The binder covered a mixed surface on the energy transducer TonB from Sphingomonas: strands that expose tryptophan, methionine and leucine side chains among charged ones, and a neighbouring, largely polar helix.

Target sequence: MDETPPRWLRGRLNDGDYPGAVGEAGIHGTVTVKFMVWTDGRVRTCEILRSSGNPTLDDTTCRLIQKRFRYRPSLDADGHPVPAWLIENHEWVIQGG

Starting antibody Fv: VH: EVQLQQSGAELVKAGASVKLSCPASGLTFKDHSMHWVKQRPEQGLEWIGRIYPGYGYTKFDPKFQGKATITADTSSNTAYLQLSSLTSEDTAVYYCARIDRAGLAYWGQGTTLTVSS VL: DIQMTQSSSSFSVSLGDRVTITCKATEDIYEILAWYQQKPGSAPRLLISGASHLHTGVPSRFSGSGSGKDYTLSITSLQTEDVATYYCQQDFDSPYTFGGGTKLEIK

Structure prediction before any mutation:
């Protein structure tokens, strides 16, 4: 039996999570992150591989992934949970008022 | 085997700048953050900042904004810490450290900086 | 910014003691906390990550626990080589702050 990848269970990023000041509008950016899903399904390491061009979006992405995302962990060939790296792009589109 | 071989001790006059180096081996340098940590004599650890070497993205503790600059050279697998406008408060040991799965798993031996008047 | 407080700056301990070192955050850090050991003249050494995950090569007499804002490092059956200063660090939100340290001393 081949290793199974981690399976996303819950956790989302919403545009309202952007902590920027009132009046910041038209903010767009895609951040590429590398994060580790641990054997308990939690994320405890998150690194920016490619910046969105906005440090606040970058930091917010990693902070919220670590806080909110939960996975069924990856399993090895014997069915034991193992840590696994994921690489994901997260696109932010912050609507102006 | 991961090794962080920091540059040697520095004695520098107040008001000058210094650039400390942290060559790294045994890991994919550009894919993980490199951190810098300050420890004044007989004091605790202070996080200065970090860089993601592949993208050059940096973040600093606000206390070090304007004091510290962190750079990296992916061709030589070396991270750098530059300190400007040196004062006696900058006399300390400076560590580079690197994340692995979580936490700072790899540490350099530290570079002692002494700032003379 | 999240501040980390280690309420005891030092403990006088005896070999074989069970020692508990505490660390409190000003906000929930979701167990994204590390413990380090530092001996004089040496760099810190990672002991625990993710609040409770023992780092490779660290003796099993070390353990970590906690959630929310309150975390502990425990050493069962203290050994001579465990005499050191211990630091917590949160790496949940930048700046990734350290606690002030707790020094163990043999009485």
């Amino acid at each position: 039996m081949d290793e199974t990848p981690p399976r996303w269970l819950r956790g989302r990023l919403n545009d309202g999570d952007y902590p920027g000041a009132v009046g910041e509008a038209g903010i767009h950016g895609t951040v590429t992150v590398k994060f580790m899903v641990w054997t308990d399904g939690r994320v405890r390491t998150c690194e920016i591989l490619r910046s969105s061009g906005n440090p606040t979006l970058d930091d917010t992405t990693c902070r919220l992934i670590q806080k909110r995302f939960r996975y069924r962990p990856s399993l090895d060939a014997d069915g034991h949970p193992v840590p696994a790296w994921l690489i994901e792009n997260h696109e932010w589109v912050i609507q102006g008022g | 085997e991961v090794q962080l071989q920091q540059s040697g001790a520095e004695l520098v006059k107040a008001g000058a700048s210094v650039k400390l180096s942290c060559p790294a081996s045994g890991l994919t340098f550009k894919d993980h953050s490199m951190h810098w940590v300050k420890q004044r004599p007989e004091q605790g650890l202070e996080w200065i900042g970090r860089i993601y070497p592949g993208y050059g993205y940096t973040k600093f503790d606000p206390k070090f904004q304007g004091k510290a600059t962190i750079t990296a050279d992916t061709s030589s697998n070396t991270a750098y810490l530059q300190l400007s406008s040196l004062t006696s408060e900058d006399t300390a040991v400076y560590y580079c450290a690197r994340i692995d799965r979580a936490g700072l798993a790899y540490w350099g031996q530290g570079t002692t900086l002494t700032v003379s008047s | 910014d999240i501040q980390m407080t280690q309420s005891s700056s030092s403990f006088s301990v005896s070999l074989g003691d069970r020692v508990t070192i505490t660390c409190k955050a000003t906000e929930d850090i979701y167990e994204i906390l590390a413990w380090y050991q530092q001996k004089p003249g040496s760099a810190p050494r990672l002991l625990i990550s993710g609040a409770s995950h023992l780092h490779t090569g660290v003796p099993s007499r070390f353990s970590g626990s906690g959630s929310g804002k309150d975390y502990t490092l425990s050493i069962t059956s203290l050994q001579t080589e465990d005499v050191a200063t211990y630091y917590c660090q949160q790496d949940f939100d930048s700046p990734y702050t350290f606690g002030g340290g707790t020094k163990l001393e043999i009485k």

Numbering is sequential along each chain. Binder residues are labelled heavy or light, and unlabelled residues belong to TonB. Every verdict on binding came from a predicted interface, so structures and outcomes alike were computed, not measured.

At the start, CDR-H1 and CDR-H2 covered the strand from E47 to R50, with CDR-H2 also reaching D59. CDR-H3 lay over M36, W38 and T45. The light chain met W38, R42, R44 and the helix at R63, Q66 and K67.

## Variant 1

As I read the prediction, heavy H32->N + heavy I99->L was a gain for binding. In CDR-H3, leucine rested against T45 and E47, which isoleucine had only grazed, perhaps because its branch lies farther from the backbone. In CDR-H1, asparagine traded histidine's packing against E47 for glancing contacts with K34, E47 and W85. Neither substitution was tested alone, and both passed into the parent, the best design so far.

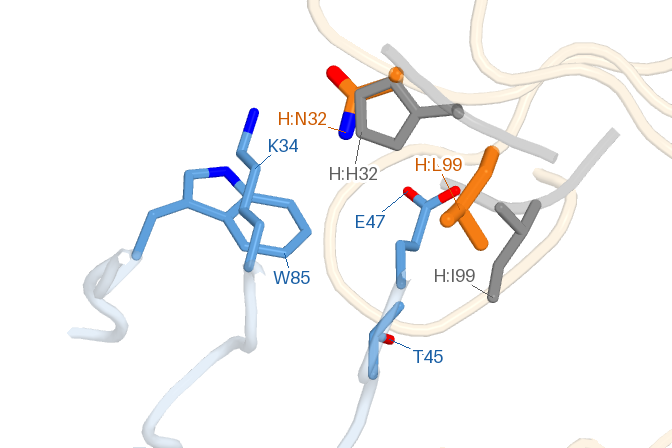
Heavy H32->N + heavy I99->L near K34, T45, E47 and W85, with old side chains gray, new ones orange and target residues blue. Only one of the repeated predictions is pictured each time, with dashes for its possible hydrogen bonds; only those that persist from model to model count as bonds in the text.

## Variant 2

Scoring heavy A102->P + light Y30->D suggested far poorer binding. In the parent, heavy A102 touched W38, while light Y30 lay against K67 and hydrogen-bonded through its backbone to R42. The variant could not be placed reliably on TonB, so contacts could not apportion the loss. The parent stayed.

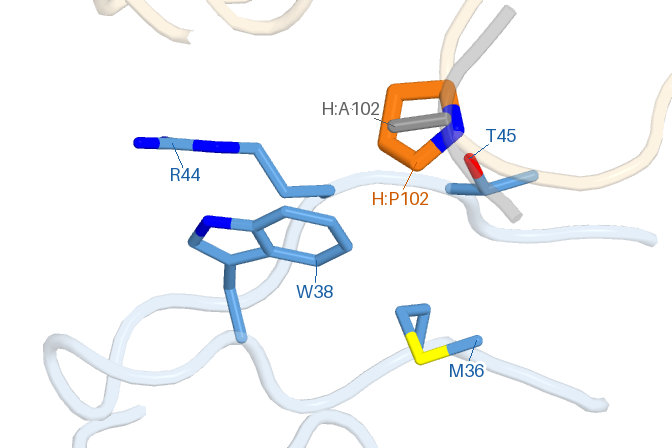
Heavy A102->P, overlaid on the parent's pose, with M36, W38, R44 and T45.

## Variant 3

Binding was modelled for heavy A102->P alone, which hurt it badly. Replacing the alanine beside W38 was enough to leave the pose uncertain. Proline restricts the backbone, and this version of CDR-H3 may have been unable to accommodate it. The parent was retained.

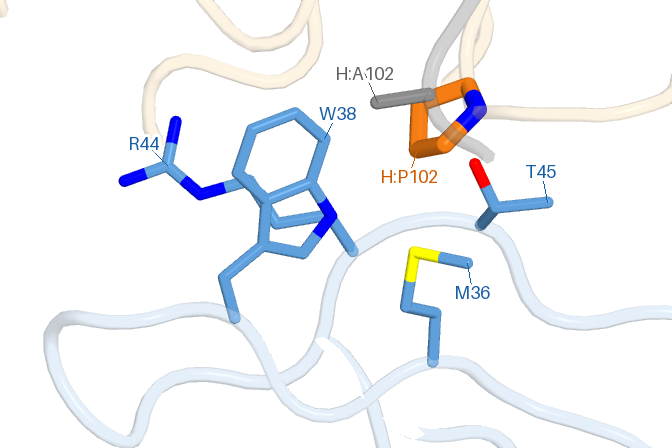
Heavy A102->P with M36, W38, R44 and T45.

## Variant 4

Heavy R50->P was predicted to bind about as well as the parent. This CDR-H2 arginine had originally paired with D59, but by now only brushed C46, E47 and I48. Proline made no lasting contact, while heavy Y52 gained a hydrogen bond to K34 and packing against K34 and E47, possibly offsetting a small loss. The substitution was not kept.

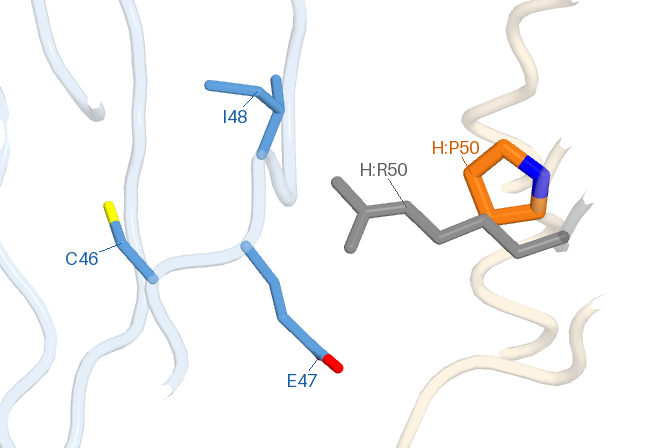
Heavy R50->P with C46, E47 and I48.

## Variant 5

The binder with heavy D100->E + heavy A102->P + light P95->L was a far stronger predicted hit than the parent. Heavy E100 made a backbone hydrogen bond to W85, where aspartate had made no consistent contact, and heavy P102 extended alanine's W38 contact to M36 and R44. Light position 95 had no stable contact before or after. Elsewhere, heavy R50 engaged E47 and heavy Y52 engaged K34, while heavy R101 lost its backbone bond to T45.

Since the same proline had fared badly alone, one or both companions probably changed how the loop accommodated it. All three were carried forward.

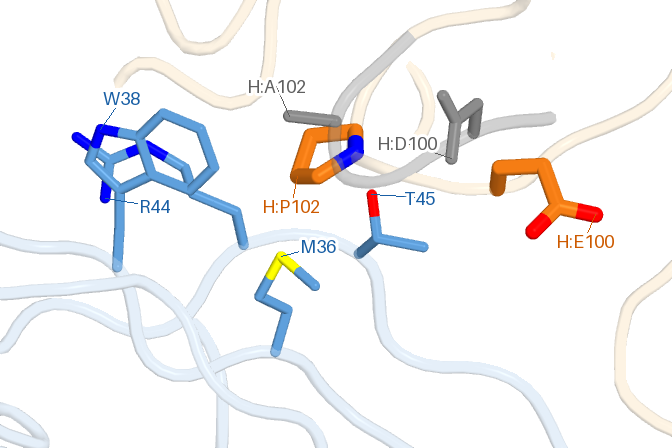
Heavy D100->E + heavy A102->P with M36, W38, R44 and T45.

## Variant 6

To my eye, light Y30->D was a large loss for predicted binding. The CDR-L1 aspartate kept the backbone bond to R42 and added a salt bridge there, but gave up tyrosine's packing against K67. Light S94 and light Y96 gained hydrogen bonds, while heavy R50 and heavy L99 lost their packing against E47. The added polar contacts apparently did not repay the lost packing, and tyrosine stayed.

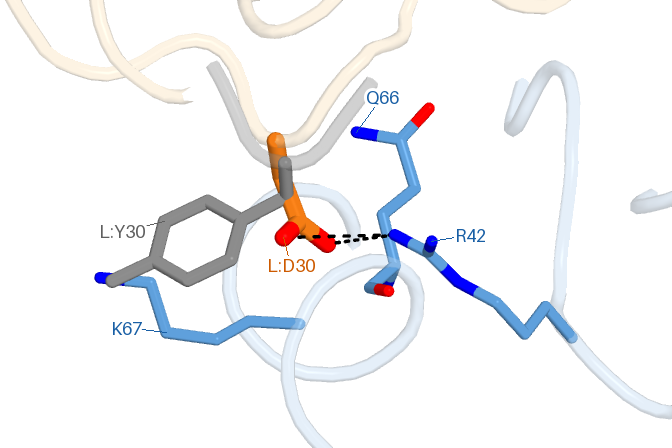
Light Y30->D with R42, Q66 and K67.

## Variant 7

Scoring heavy S33->R pointed to much poorer binding. The CDR-H1 serine had hydrogen-bonded to E47, and the variant had no dependable pose. Although arginine complements glutamate in charge, it was probably too bulky for this site. Serine was retained.

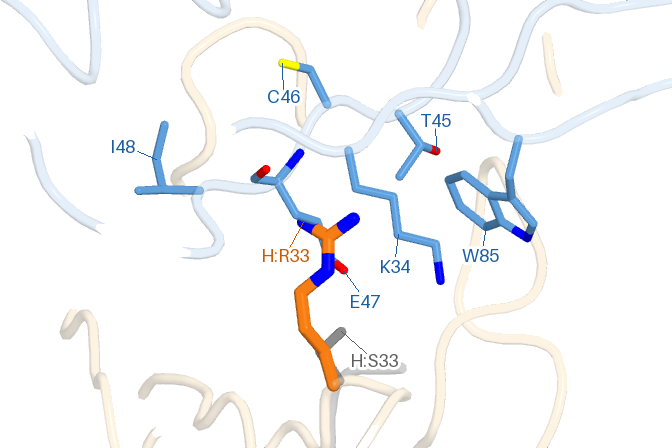
Heavy S33->R, overlaid on the parent's pose, with K34, T45, C46, E47, I48 and W85.

## Variant 8

Binding was computed for heavy Y55->V + light D93->E, which weakened it greatly. Heavy Y55 had lain against L49 and R50, whereas light D93 only skimmed D59 and R63. Losing the aromatic ring seemed the likelier cause, but the pose was uncertain and the effects could not be separated. Neither substitution was kept.

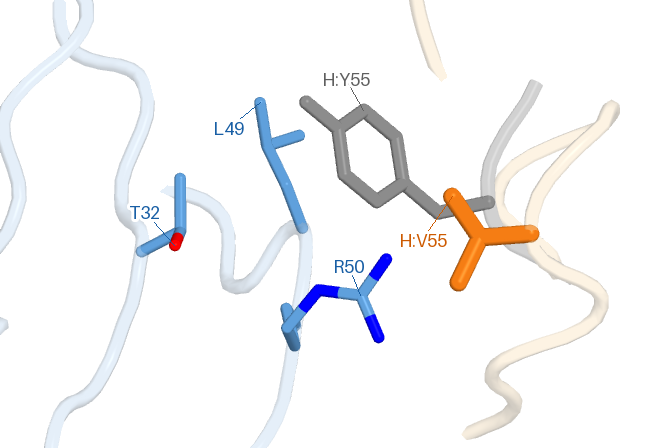
Heavy Y55->V, overlaid on the parent's pose, with T32, L49 and R50.

## Variant 9

Heavy Y55->G + light Y30->L + light F92->W was predicted to bind far more loosely than the parent. Three aromatic contacts changed together: heavy Y55 against L49 and R50, light Y30 against K67, and light F92 against R63, Q66 and K67. No trustworthy pose emerged to distinguish the effect of lost rings from that of tryptophan's bulk. The parent stood.

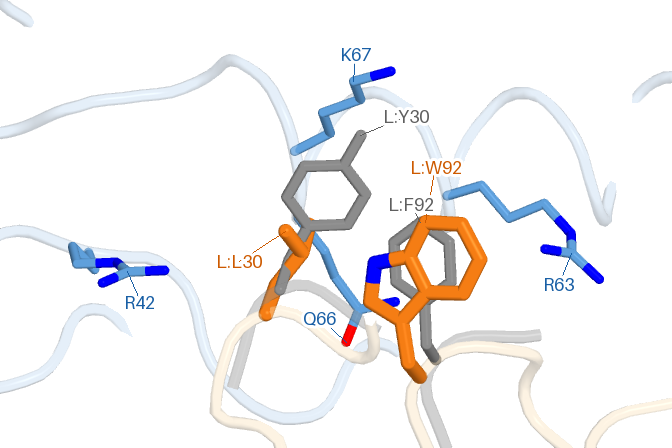
Light Y30->L + light F92->W with R42, R63, Q66 and K67.

## Variant 10

The binder with heavy P102->T was a much weaker predicted hit than the parent. Proline had nestled against M36, W38 and R44, while the threonine variant could not be positioned with confidence. A polar, branched side chain may have suited this patch poorly, or the loop may have come to depend on proline's rigidity. Proline stayed.

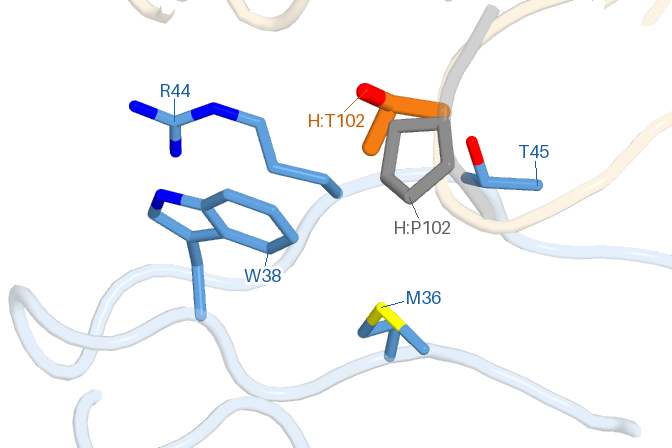
Heavy P102->T, overlaid on the parent's pose, with M36, W38, R44 and T45.

## Variant 11

I read heavy N32->I + heavy G103->Y + light I32->A as a large predicted loss. Isoleucine could not reproduce an asparagine side chain's hydrogen bond to K34, and alanine shortened the light-chain residue that had touched R44 and Q66. Tyrosine added bulk where heavy G103 had made no regular contact. With the pose unresolved, any of these could have contributed, and none was kept.

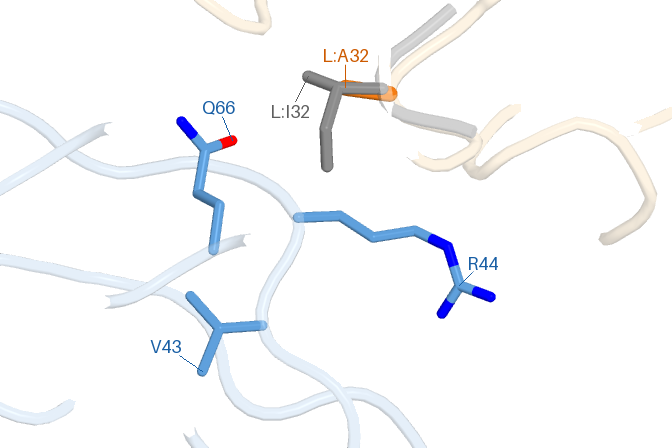
Light I32->A with V43, R44 and Q66.

## Variant 12

Scoring heavy Y52->D suggested better binding. The CDR-H2 aspartate still touched L49 but lost tyrosine's hydrogen bond and packing with K34. Heavy L99 exchanged contact with E47 for W85, and light Y96 gained a hydrogen bond to E47. Aspartate's own contacts did not explain the gain; the smaller residue may have let its neighbours settle differently. This variant became the parent.

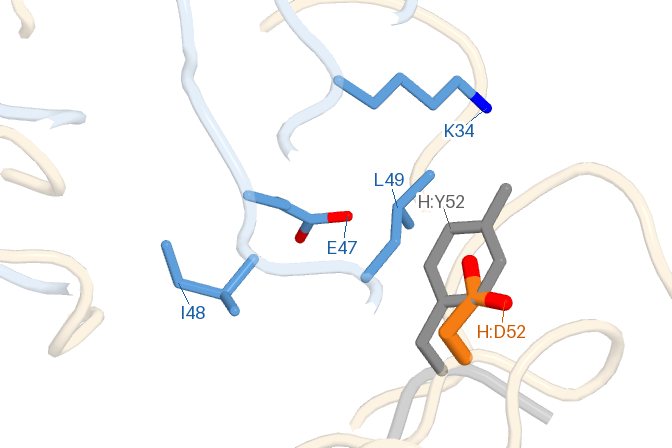
Heavy Y52->D with K34, E47, I48 and L49.

## Variant 13

Binding was modelled for heavy Y55->F, which neither helped nor hurt appreciably. Phenylalanine kept the contact with L49 and lost the one with R50, suggesting that the ring against leucine mattered more than the hydroxyl. The parent kept tyrosine.

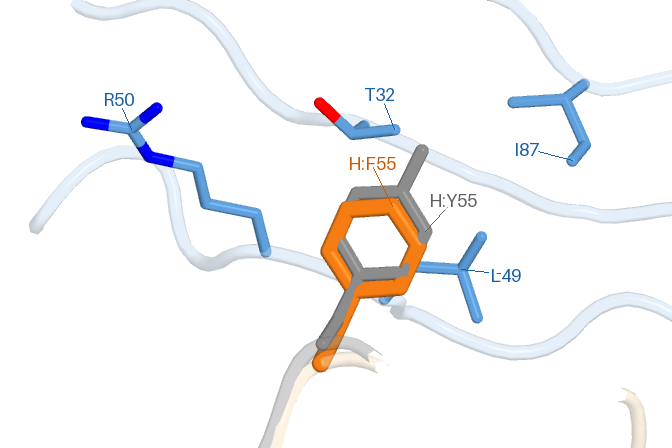
Heavy Y55->F with T32, L49, R50 and I87.

## Variant 14

Heavy E100->P came out far looser than the parent in predicted binding, and its placement was uncertain. Glutamate had bonded to W85 through its backbone. Proline lacks an amide hydrogen and limits backbone angles, either of which could have disrupted that arrangement. Glutamate stayed.

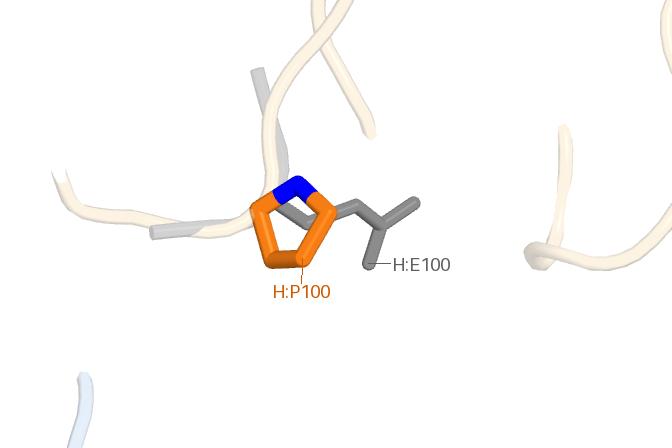
Heavy E100->P, overlaid on the parent's pose, with no target residue close enough to be drawn.

## Variant 15

The binder with heavy S33->D + heavy Y57->G was a far weaker predicted hit than the parent. Aspartate put a negative charge where serine had bonded to E47, and glycine removed a ring that had covered I48, L49 and S51. Repulsion and lost packing were both plausible, but no reliable pose was available to judge them. Neither substitution was kept.

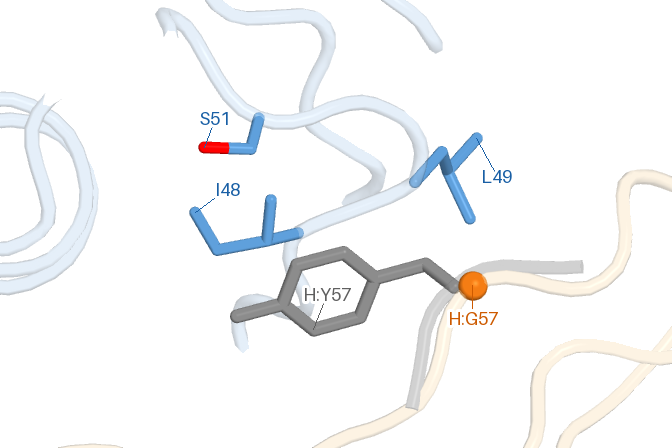
Heavy Y57->G, overlaid on the parent's pose, with I48, L49 and S51.

## The resulting design

Variant 12 was the best overall, with far better predicted binding than the start and a confidently modelled interface. It carried heavy H32->N + heavy Y52->D + heavy I99->L + heavy D100->E + heavy A102->P + light P95->L.

Final sequence: VH: EVQLQQSGAELVKAGASVKLSCPASGLTFKDNSMHWVKQRPEQGLEWIGRIDPGYGYTKFDPKFQGKATITADTSSNTAYLQLSSLTSEDTAVYYCARLERPGLAYWGQGTTLTVSS VL: DIQMTQSSSSFSVSLGDRVTITCKATEDIYEILAWYQQKPGSAPRLLISGASHLHTGVPSRFSGSGSGKDYTLSITSLQTEDVATYYCQQDFDSLYTFGGGTKLEIK

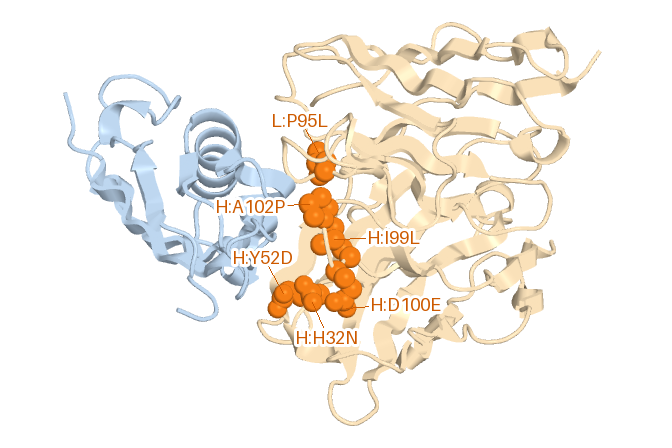
The whole final complex, with TonB pale blue, the binder pale orange and side chains that differ from the start as orange spheres.

The predictions favored a CDR-H3 fitted closely to M36, W38, T45 and W85, with leucine at heavy 99, a backbone able to hydrogen-bond at heavy 100, and proline at heavy 102. That proline was favored only in the company of heavy E100 and light L95. Around E47, they favored a small hydrogen-bonding residue at heavy 33, alongside heavy H35, light Y96 and heavy R50, although that arginine had been replaceable in an earlier parent. Heavy N32 supplied a polar partner for K34.

On either side, the favored designs kept aromatic packing: tyrosine or phenylalanine at heavy 55 and tyrosine at heavy 57 over L49, and light Y30 and light F92 against the helix. Heavy 57 and light 92 were changed only in combinations, so their roles were less certain, and heavy 52 did better with a small acidic residue than with a ring.

The predictions argued against arginine, and possibly aspartate, at heavy 33, against proline at heavy 100 and threonine at heavy 102, and against trading the ring of light Y30 for a salt bridge. On this surface, they appeared to favor close fit over charge matching alone.